A tryptophan set in a helix was the most distinctive residue of this site on LpqV, a putative lipoprotein of Mycobacterium bovis. Much of the surface around it consisted of alanine, valine and proline, whose small nonpolar side chains can pack against aromatic rings. The binder was a nanobody, and residues are numbered sequentially along each chain.

Target: CSRGGSSKAGRSSSVAGTLPAGVVGVSPAGVTTRVDAPAESTEEEYYQACHAARLWMDAQPGSGESLIEPYLAVVQASPSGVAGSWHIRWAALTPARQAAVIVAARAAANAECG

Starting nanobody: EVQLVESGGGLVKPGGSLRLSCAASGFTFSDSFMFWFRQAPGKEREFVSAIDEDGNTWYADSVKGRFTISRDNAKNSLYLQMNSLRAEDTAVYYCVTNQGVRGRSSFYWGQGTLVTVSS

Predicted structure:
């Protein structure tokens, strides 16, 4: 069998590109911060996810990357989902859509929702 | 075994105050992210507040300025001080934590404590 890209085992966090499927990054506090899948969403879904994350982050003290983990924790804990996950609970999202939520959250933290 | 037991709920008049507590066991409390969520009758569970291992705190807009989350790591306890209570704060309040095991996040919920804000 041949697969594109690297098959190295490594840290639990993932990197953009060709990482093996099924590897996730989990923070010390147990929040999923990376999902080993290419992020997939429509442009409208991305816009919605990013701006919902931005709205939540704007309501908090602190700024930038320090808000990513707490935002993702709220998303993942919410049993009916949040606007930033299209009102779909975290476990019901495909890995590619979970990755898209994370990418949108990182973009929101950097004020890059475009 | 993760256990979360809430207490301190009850009946209170609008404008009043209550303090909720959550006794935690079965995990390293001082390393954990802790949450309060609530569920009003006929509604979905919603985020109220969170506190991380370093004591940073986050709040839903609807409670910001009225509720204060805190933790006492020596007592393995999480607290929610609720001031200026309103009828819309009526809900079952849940203590929640997440734990990561073998690359998976799992969320654990207490049984909940009922807060009723009524004249």
């Amino acid at each position: 069998c041949s697969r594109g890209g690297s098959s190295k085992a490594g840290r639990s966090s993932s990197v953009a590109g060709t990482l093996p499927a099924g590897v996730v990054g989990v923070s010390p506090a147990g929040v999923t911060t990376r999902v080993d899948a290419p992020a997939e969403s429509t442009e409208e879904e991305y816009y919605q996810a990013c701006h919902a994350a931005r709205l939540w982050m704007d309501a908090q003290p602190g700024s930038g990357e320090s808000l990513i983990e707490p935002y993702l924790a709220v998303v993942q804990a919410s049993p009916s989902g949040v606007a930033g996950s299209w009102h779909i609970r975290w476990a019901a999202l495909t890995p590619a859509r979970q990755a898209a939520v994370i990418v949108a959250a990182r973009a929101a933290a950097n004020a890059e929702c475009g | 075994e993760v256990q979360l037991v809430e207490s301190g709920g009850g009946l209170v008049k609008p404008g009043g105050s209550l303090r909720l507590s959550c006794a935690a066991s079965g995990f390293t409390f001082s390393d954990s992210f802790m949450f309060w969520f609530r569920q009003a009758p006929g509604k979905e569970r919603e985020f109220v507040s969170a506190i991380d291992e370093d004591g940073n705190t986050w709040y839903a807009d609807s409670v910001k300025g009225r509720f204060t989350i805190s933790r006492d790591n020596a007592k393995n306890s999480l607290y929610l001080q609720m001031n200026s209570l309103r009828a819309e704060d009526t809900a079952v309040y849940y203590c929640v934590t997440n734990q990561g095991v073998r690359g998976r996040s799992s969320f654990y919920w207490g049984q909940g404590t009922l807060v009723t804000v009524s004249s």

Every structure and outcome here was computed, and none was confirmed by experiment.

At the start, nanobody Phe47 and Trp58 met that tryptophan, target Trp56. Nanobody Phe33, Phe35, Phe37 and Phe107 lay along the target from Glu69 to Ser78, while CDR3 hydrogen-bonded to the target loop around Gly30. Each variant was built on and compared with the working design, the best one up to that point.

## Tryptophan at 103

Predicted binding by the G103W variant resembled that of the starting nanobody, which remained the working design. In CDR3, Gly103 had only grazed target Val24 and Val26, and tryptophan merely brushed Val24. The large ring apparently found little to bury itself against.

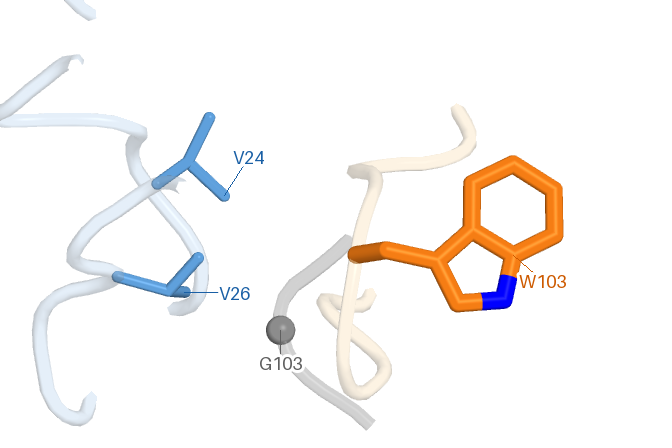
G103W beside target Val24 and Val26, with the old residue gray, the new one orange and the target blue. Only one of the repeated predictions is pictured each time, with dashes for its possible hydrogen bonds; the text counts only contacts that most of the models share.

## Positions 57, 103 and 105

Per the model, T57M/G103Y/S105L probably did not alter affinity, and it was not kept. The pose shifted, with nanobody Tyr103 resting on target Leu19 and CDR2 Met57 skimming target Gln60 and Pro61. Nanobody position 105 traded hydrogen bonds to target Gly30 and Thr32 for contact with Pro20, so gains and losses may have cancelled.

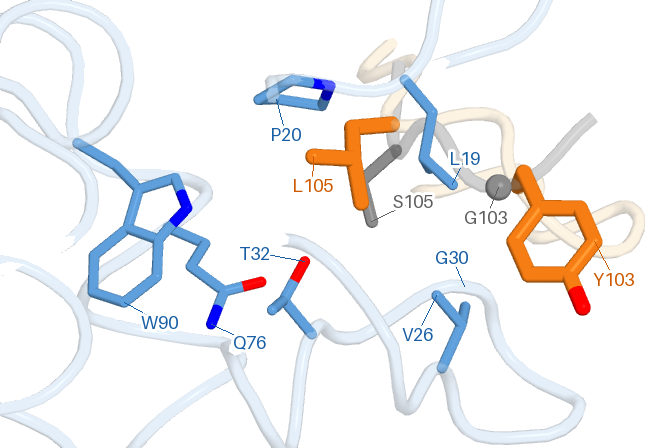
S105L and G103Y with target residues including Leu19, Pro20, Gly30 and Thr32.

## Positions 58, 100 and 107

The W58V/G100Q/F107Q variant was predicted to engage the target far less strongly than the working design, and was dropped. Nanobody Trp58 had covered target Trp56, Gln60 and Pro70, and nanobody Phe107 had covered target Gln76 and Ala77. Losing both rings was a plausible cause, but the variant could not be placed reliably, and no edit could be singled out.

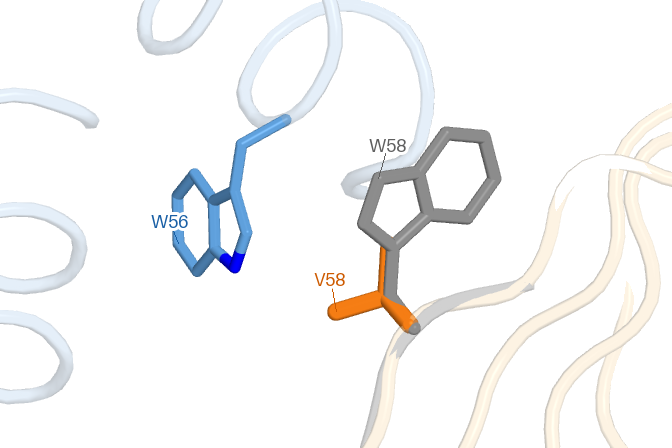
W58V near target Trp56, with the old binder laid onto the new pose.

## Valine at 103

Variant G103V came out level in predicted affinity and was set aside. The valine made only glancing contact with target Val24 and Thr32. Like tryptophan, it added nonpolar bulk at what seemed to be the edge of the interface.

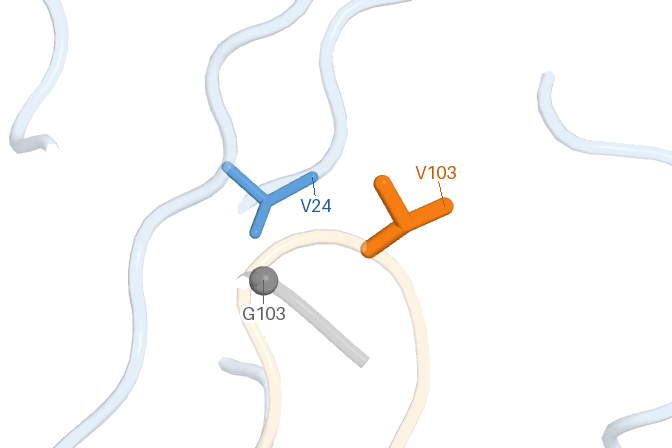
G103V near target Val24, with the old binder overlaid on the new pose.

## Proline at 105

Modelled binding by S105P was much like that of the working design, which stayed unchanged. Nanobody Ser105 had hydrogen-bonded to target Thr32 and the Gly30 backbone, whereas proline touched them only lightly. Those bonds were probably worth little, perhaps because water could replace them.

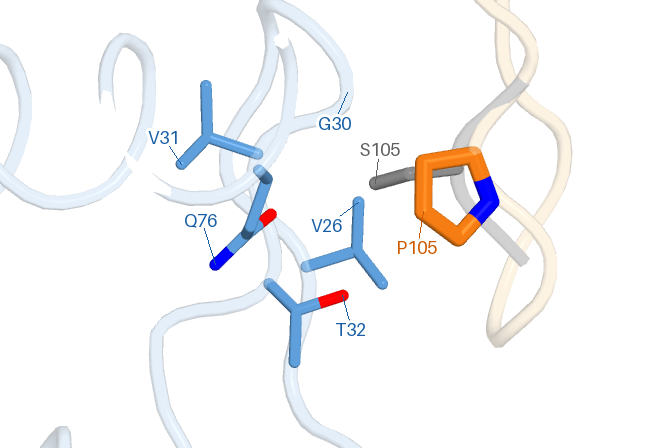
S105P with target Val26, Gly30, Val31, Thr32 and Gln76.

## Leucine at 59

According to the model, Y59L probably left affinity where it was, and it was not adopted. Tyrosine and leucine at this CDR2 position both bonded to target Gln60 through the nanobody backbone, an interaction that needed no ring.

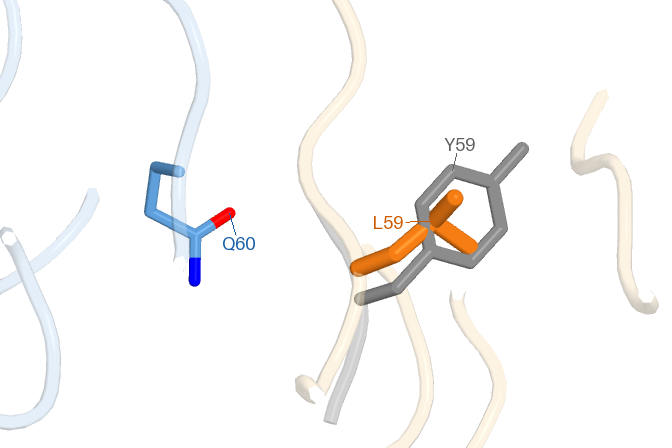
Y59L beside target Gln60.

## Positions 53, 58 and 105

The E53K/W58Y/S105P variant was predicted to engage the target far more strongly, and it became the working design. Nanobody Tyr58 kept the contacts with target Trp56, Gln60 and Pro70, while nanobody Phe35 gained target Val74 and Ala77, suggesting a closer fit along the helix. Nanobody Lys53 had no lasting contact, though it may have eased repulsion from target Glu69, which Glu53 had approached in the G103W model. S105P alone had been neutral, but this variant could not apportion the gain.

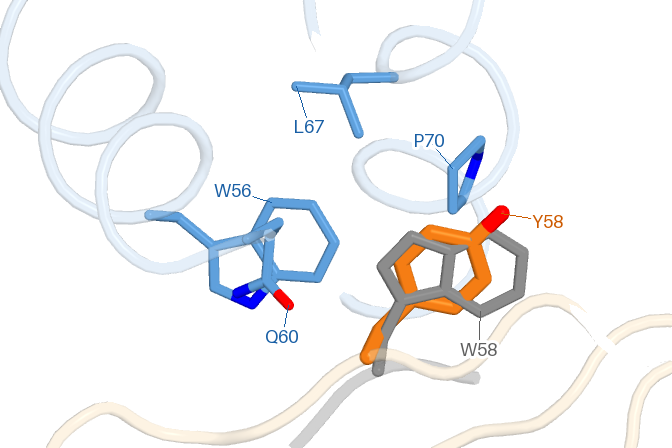
W58Y with target Trp56, Gln60, Leu67 and Pro70.

## Tryptophan at 35

Variant F35W brought a large loss in predicted affinity and was discarded. Phe35 in CDR1 had sat against target Ala73, Val74 and Ala77. The larger ring may not have fitted against the helix, although no dependable pose emerged to show this.

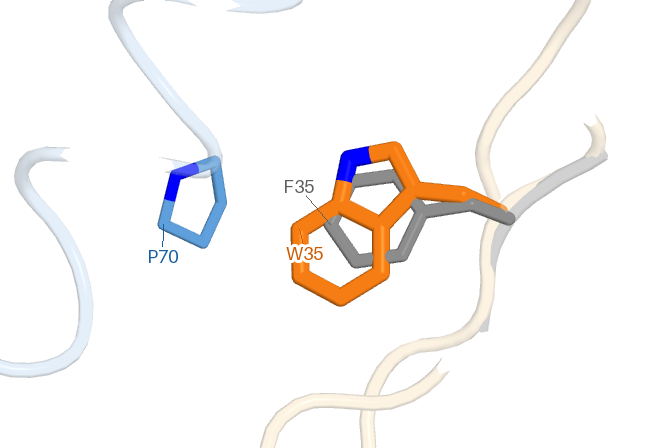
F35W near target Pro70, with the old binder laid onto the new pose.

## Tryptophan at 58

Computed binding by Y58W trailed that of the working design, so tyrosine stayed. Both rings touched target Trp56, Gln60 and Pro70. With tryptophan, however, nanobody Phe35 left target Val74, and hydrogen bonds to target Ser80 and Ala29 disappeared. This single edit showed that the position mattered, possibly because ring size affected how the whole nanobody sat.

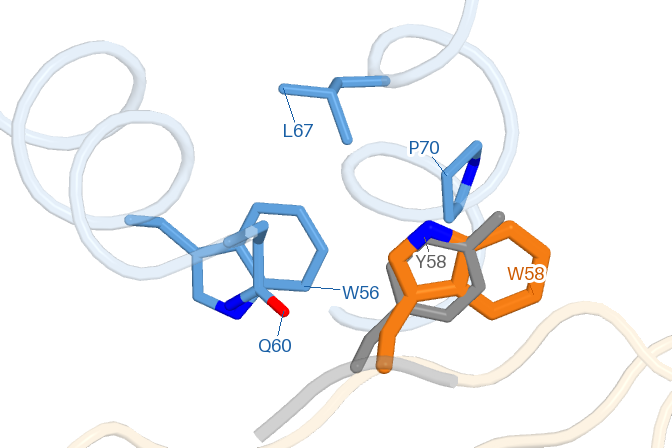
Y58W among target Trp56, Gln60, Leu67 and Pro70.

## Threonine at 98

Per the model, N98T probably made no difference to affinity, and asparagine was retained. Asn98 in CDR3 had hydrogen-bonded to the backbone of target Ala29 and Gly30. Threonine kept the Gly30 bond and pressed against that residue, which may have offset the lost bond.

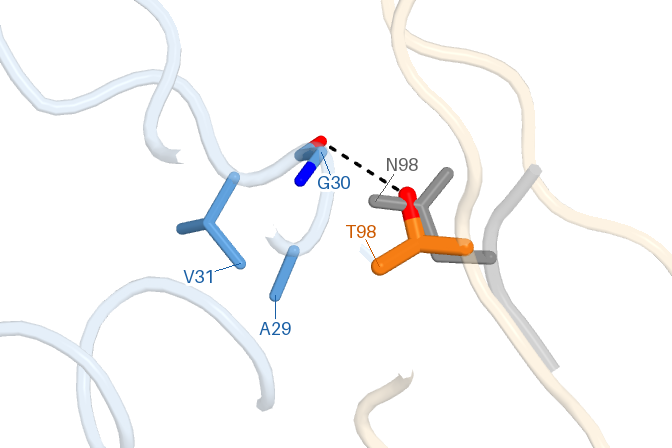
N98T beside target Ala29, Gly30 and Val31.

## Leucine at 104

The R104L variant was expected to engage the target slightly more strongly, and it became the working design. Neither arginine nor leucine at this CDR3 position held a consistent contact with the target, so the contacts did not explain the small gain.

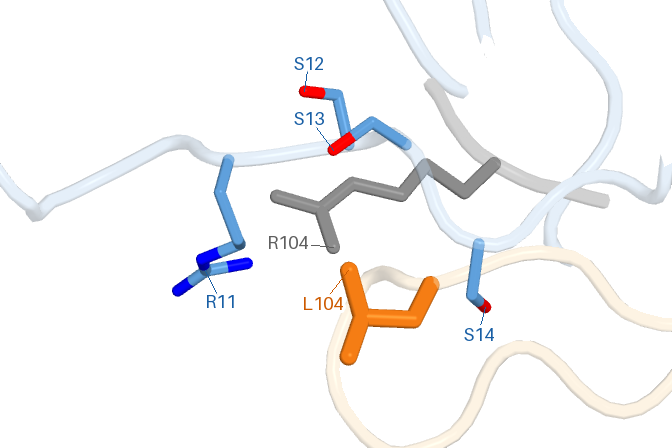
R104L with target Arg11, Ser12, Ser13 and Ser14, the old binder overlaid on the new pose.

## Positions 58, 102 and 104

Variant Y58N/R102E/L104Q showed a large predicted loss of affinity and was rejected. Nanobody Tyr58 by now also reached target Leu67. Asparagine hydrogen-bonded to target Gln60 but gave up Leu67, and nanobody Phe35 came away from target Val74 and Ala77. The CDR3 edits had little target contact, making the missing ring the likeliest cause, though it was not isolated.

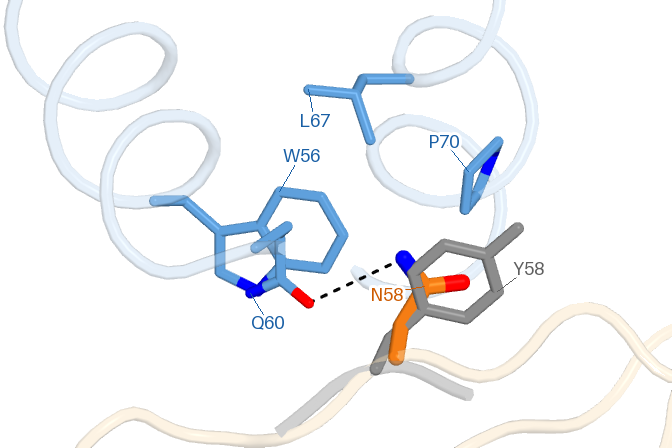
Y58N with target Trp56, Gln60, Leu67 and Pro70.

## Positions 58, 98 and 104

Predicted binding by Y58W/N98T/L104R fell far behind that of the working design, which was retained. Nanobody Trp58 missed target Leu67, and nanobody Phe35 again lost target Val74 and Ala77. New contacts with target Arg11 and Thr18 evidently did not compensate. Undoing both the favorable tyrosine and the mildly favorable leucine probably contributed.

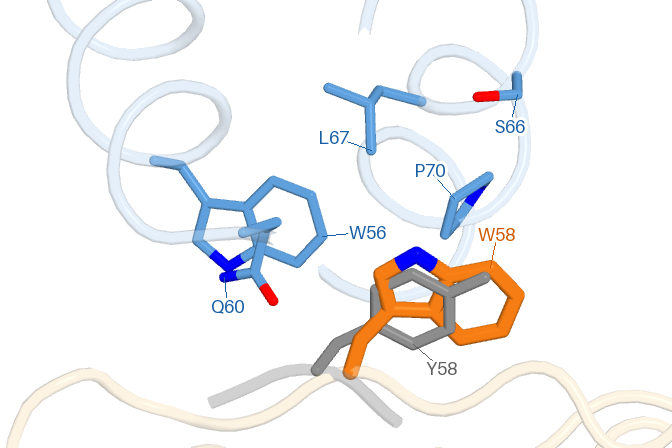
Y58W with target Trp56, Gln60, Ser66, Leu67 and Pro70.

## Glutamine at 59

By the model's estimate, Y59Q probably did not change affinity, and it was not carried forward. The nanobody's backbone bond to target Gln60 survived, as it had with leucine. Aromatic, aliphatic and polar side chains thus seemed to serve equally well here.

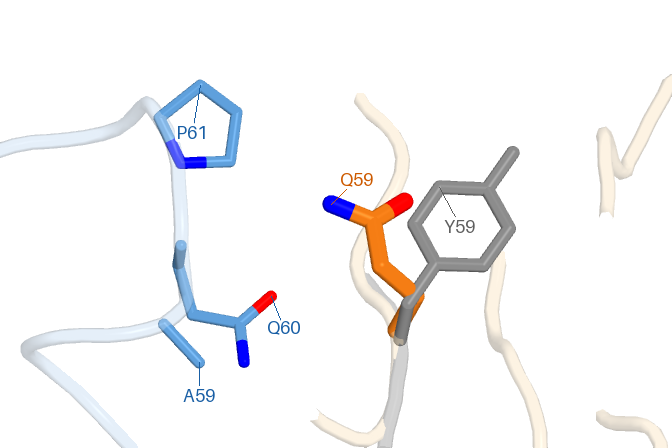
Y59Q beside target Ala59, Gln60 and Pro61.

## Positions 33, 105 and 107

The F33W/P105Y/F107L variant was predicted to bind far less strongly than the working design, and was dropped. Nanobody Trp33 and Tyr105 added hydrogen bonds to target Glu69 and the Gln76 backbone, respectively. Yet Trp33 lost target Ala29, nanobody Leu107 lost target Gln76, and unedited rings lost contacts with target Trp56, Leu67 and Val74. The new bonds apparently could not repay the disturbed packing, whichever edits caused it.

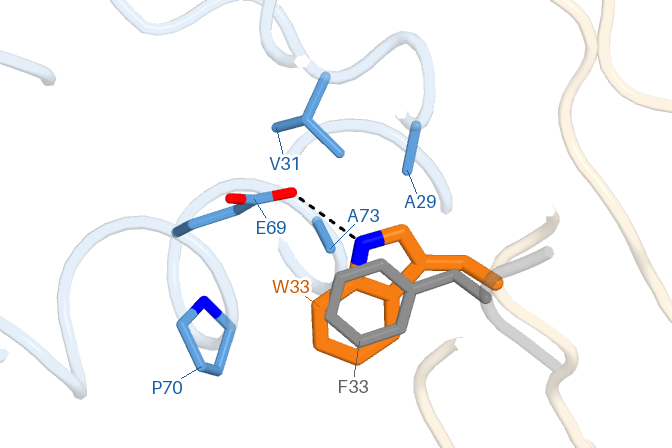
F33W with target Ala29, Val31, Glu69, Pro70 and Ala73.

## Tryptophan at 58 with Leu104 in place

Variant Y58W again lost predicted affinity, and tyrosine was kept. Tryptophan did not reach target Leu67, while nanobody Phe33 and Phe35 parted from target Val31 and Ala77, respectively. As before, the bulkier ring seemed to loosen packing elsewhere.

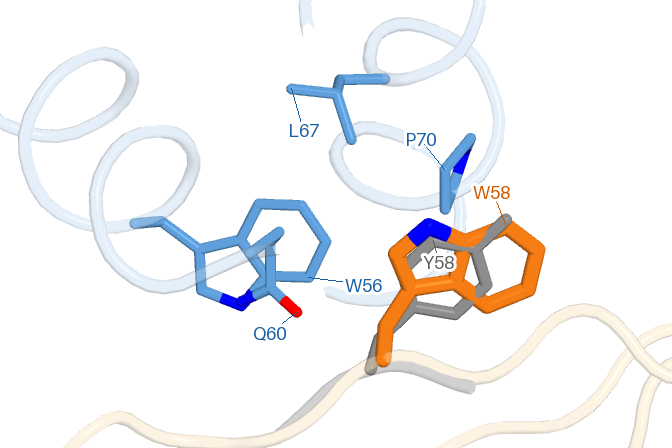
Y58W shown with target Trp56, Gln60, Leu67 and Pro70.

## Valine at 100

Modelled binding by G100V slightly surpassed that of the working design, and the edit was carried forward. Gly100 in CDR3 had only brushed target Gly30, whereas valine settled against it. A target glycine leaves its backbone accessible, and a compact nonpolar side chain plausibly covered that surface.

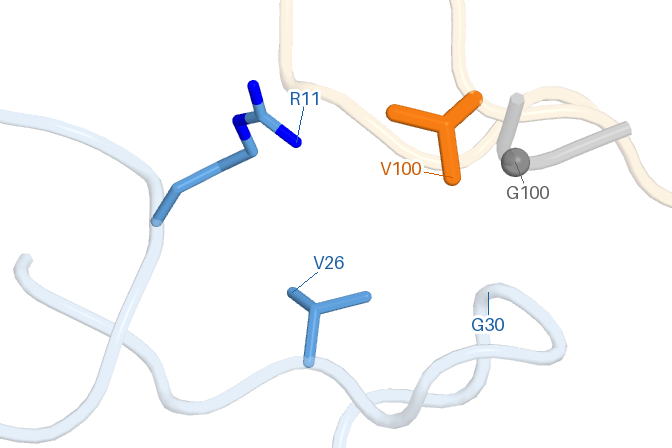
G100V with target Arg11, Val26 and Gly30.

## Threonine at 98 with Val100 in place

Per the model, N98T again probably left affinity unchanged, and it was not kept. Threonine once more exchanged the hydrogen bond to target Ala29 for packing against Gly30. The CDR1 rings lost some contact with target Ala73 and Ala77 at no evident cost, so such losses alone were a weak guide to outcome.

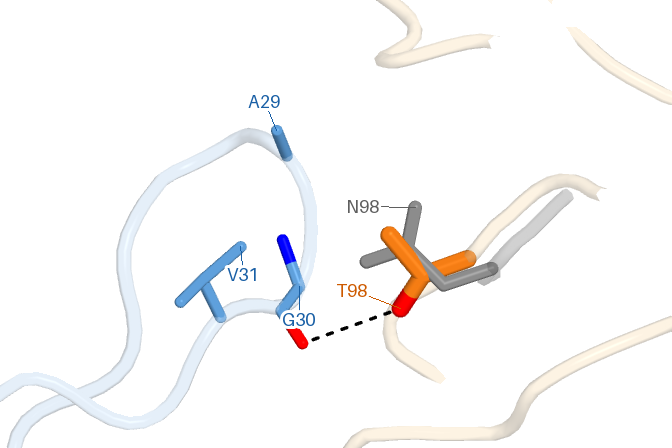
N98T with target Ala29, Gly30 and Val31.

## What the predictions favored

The best design overall carried E53K/W58Y/G100V/R104L/S105P. Its interface was modelled with confidence, and its predicted binding far exceeded that of the start.

Final nanobody: EVQLVESGGGLVKPGGSLRLSCAASGFTFSDSFMFWFRQAPGKEREFVSAIDKDGNTYYADSVKGRFTISRDNAKNSLYLQMNSLRAEDTAVYYCVTNQVVRGLPSFYWGQGTLVTVSS

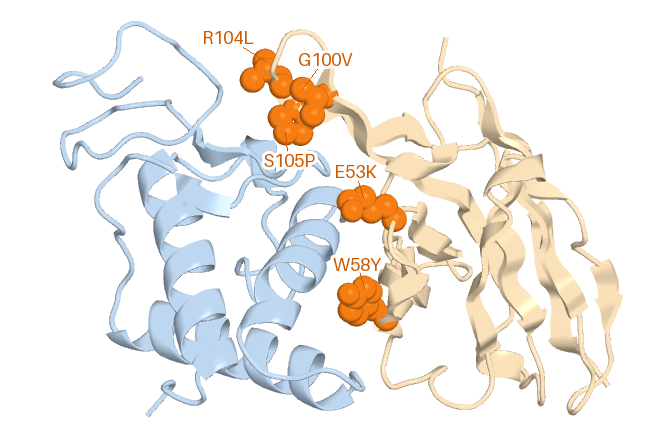
The final complex, with the target pale blue, the nanobody pale orange and side chains that differ from the start as orange spheres.

The predictions favored aromatic rings of moderate size against the target's helices. The clearest preference was for tyrosine at nanobody position 58, against target Trp56, Gln60, Leu67 and Pro70, and for phenylalanine at nanobody position 35, against target Ala73, Val74 and Ala77. Nanobody Phe33 and Phe107 looked worth keeping, although they were changed only in combinations. Framework Phe37, Glu44, Arg45, Phe47, Asp61, Lys64 and Trp109 also carried the interface but were never varied.

In CDR3, asparagine or threonine at 98 supplied a hydrogen bond to the backbone of target Gly30, and nanobody Val100 and Leu104 were each slightly favored. Nanobody positions 59 and 103 accepted varied side chains without benefit, serine and proline were comparable at 105, and Lys53 was never tested alone. The predictions argued against tryptophan at 35 or 58, against combinations that removed the ring at 58 or 107, and against adding hydrogen bonds at the expense of packing on the helices.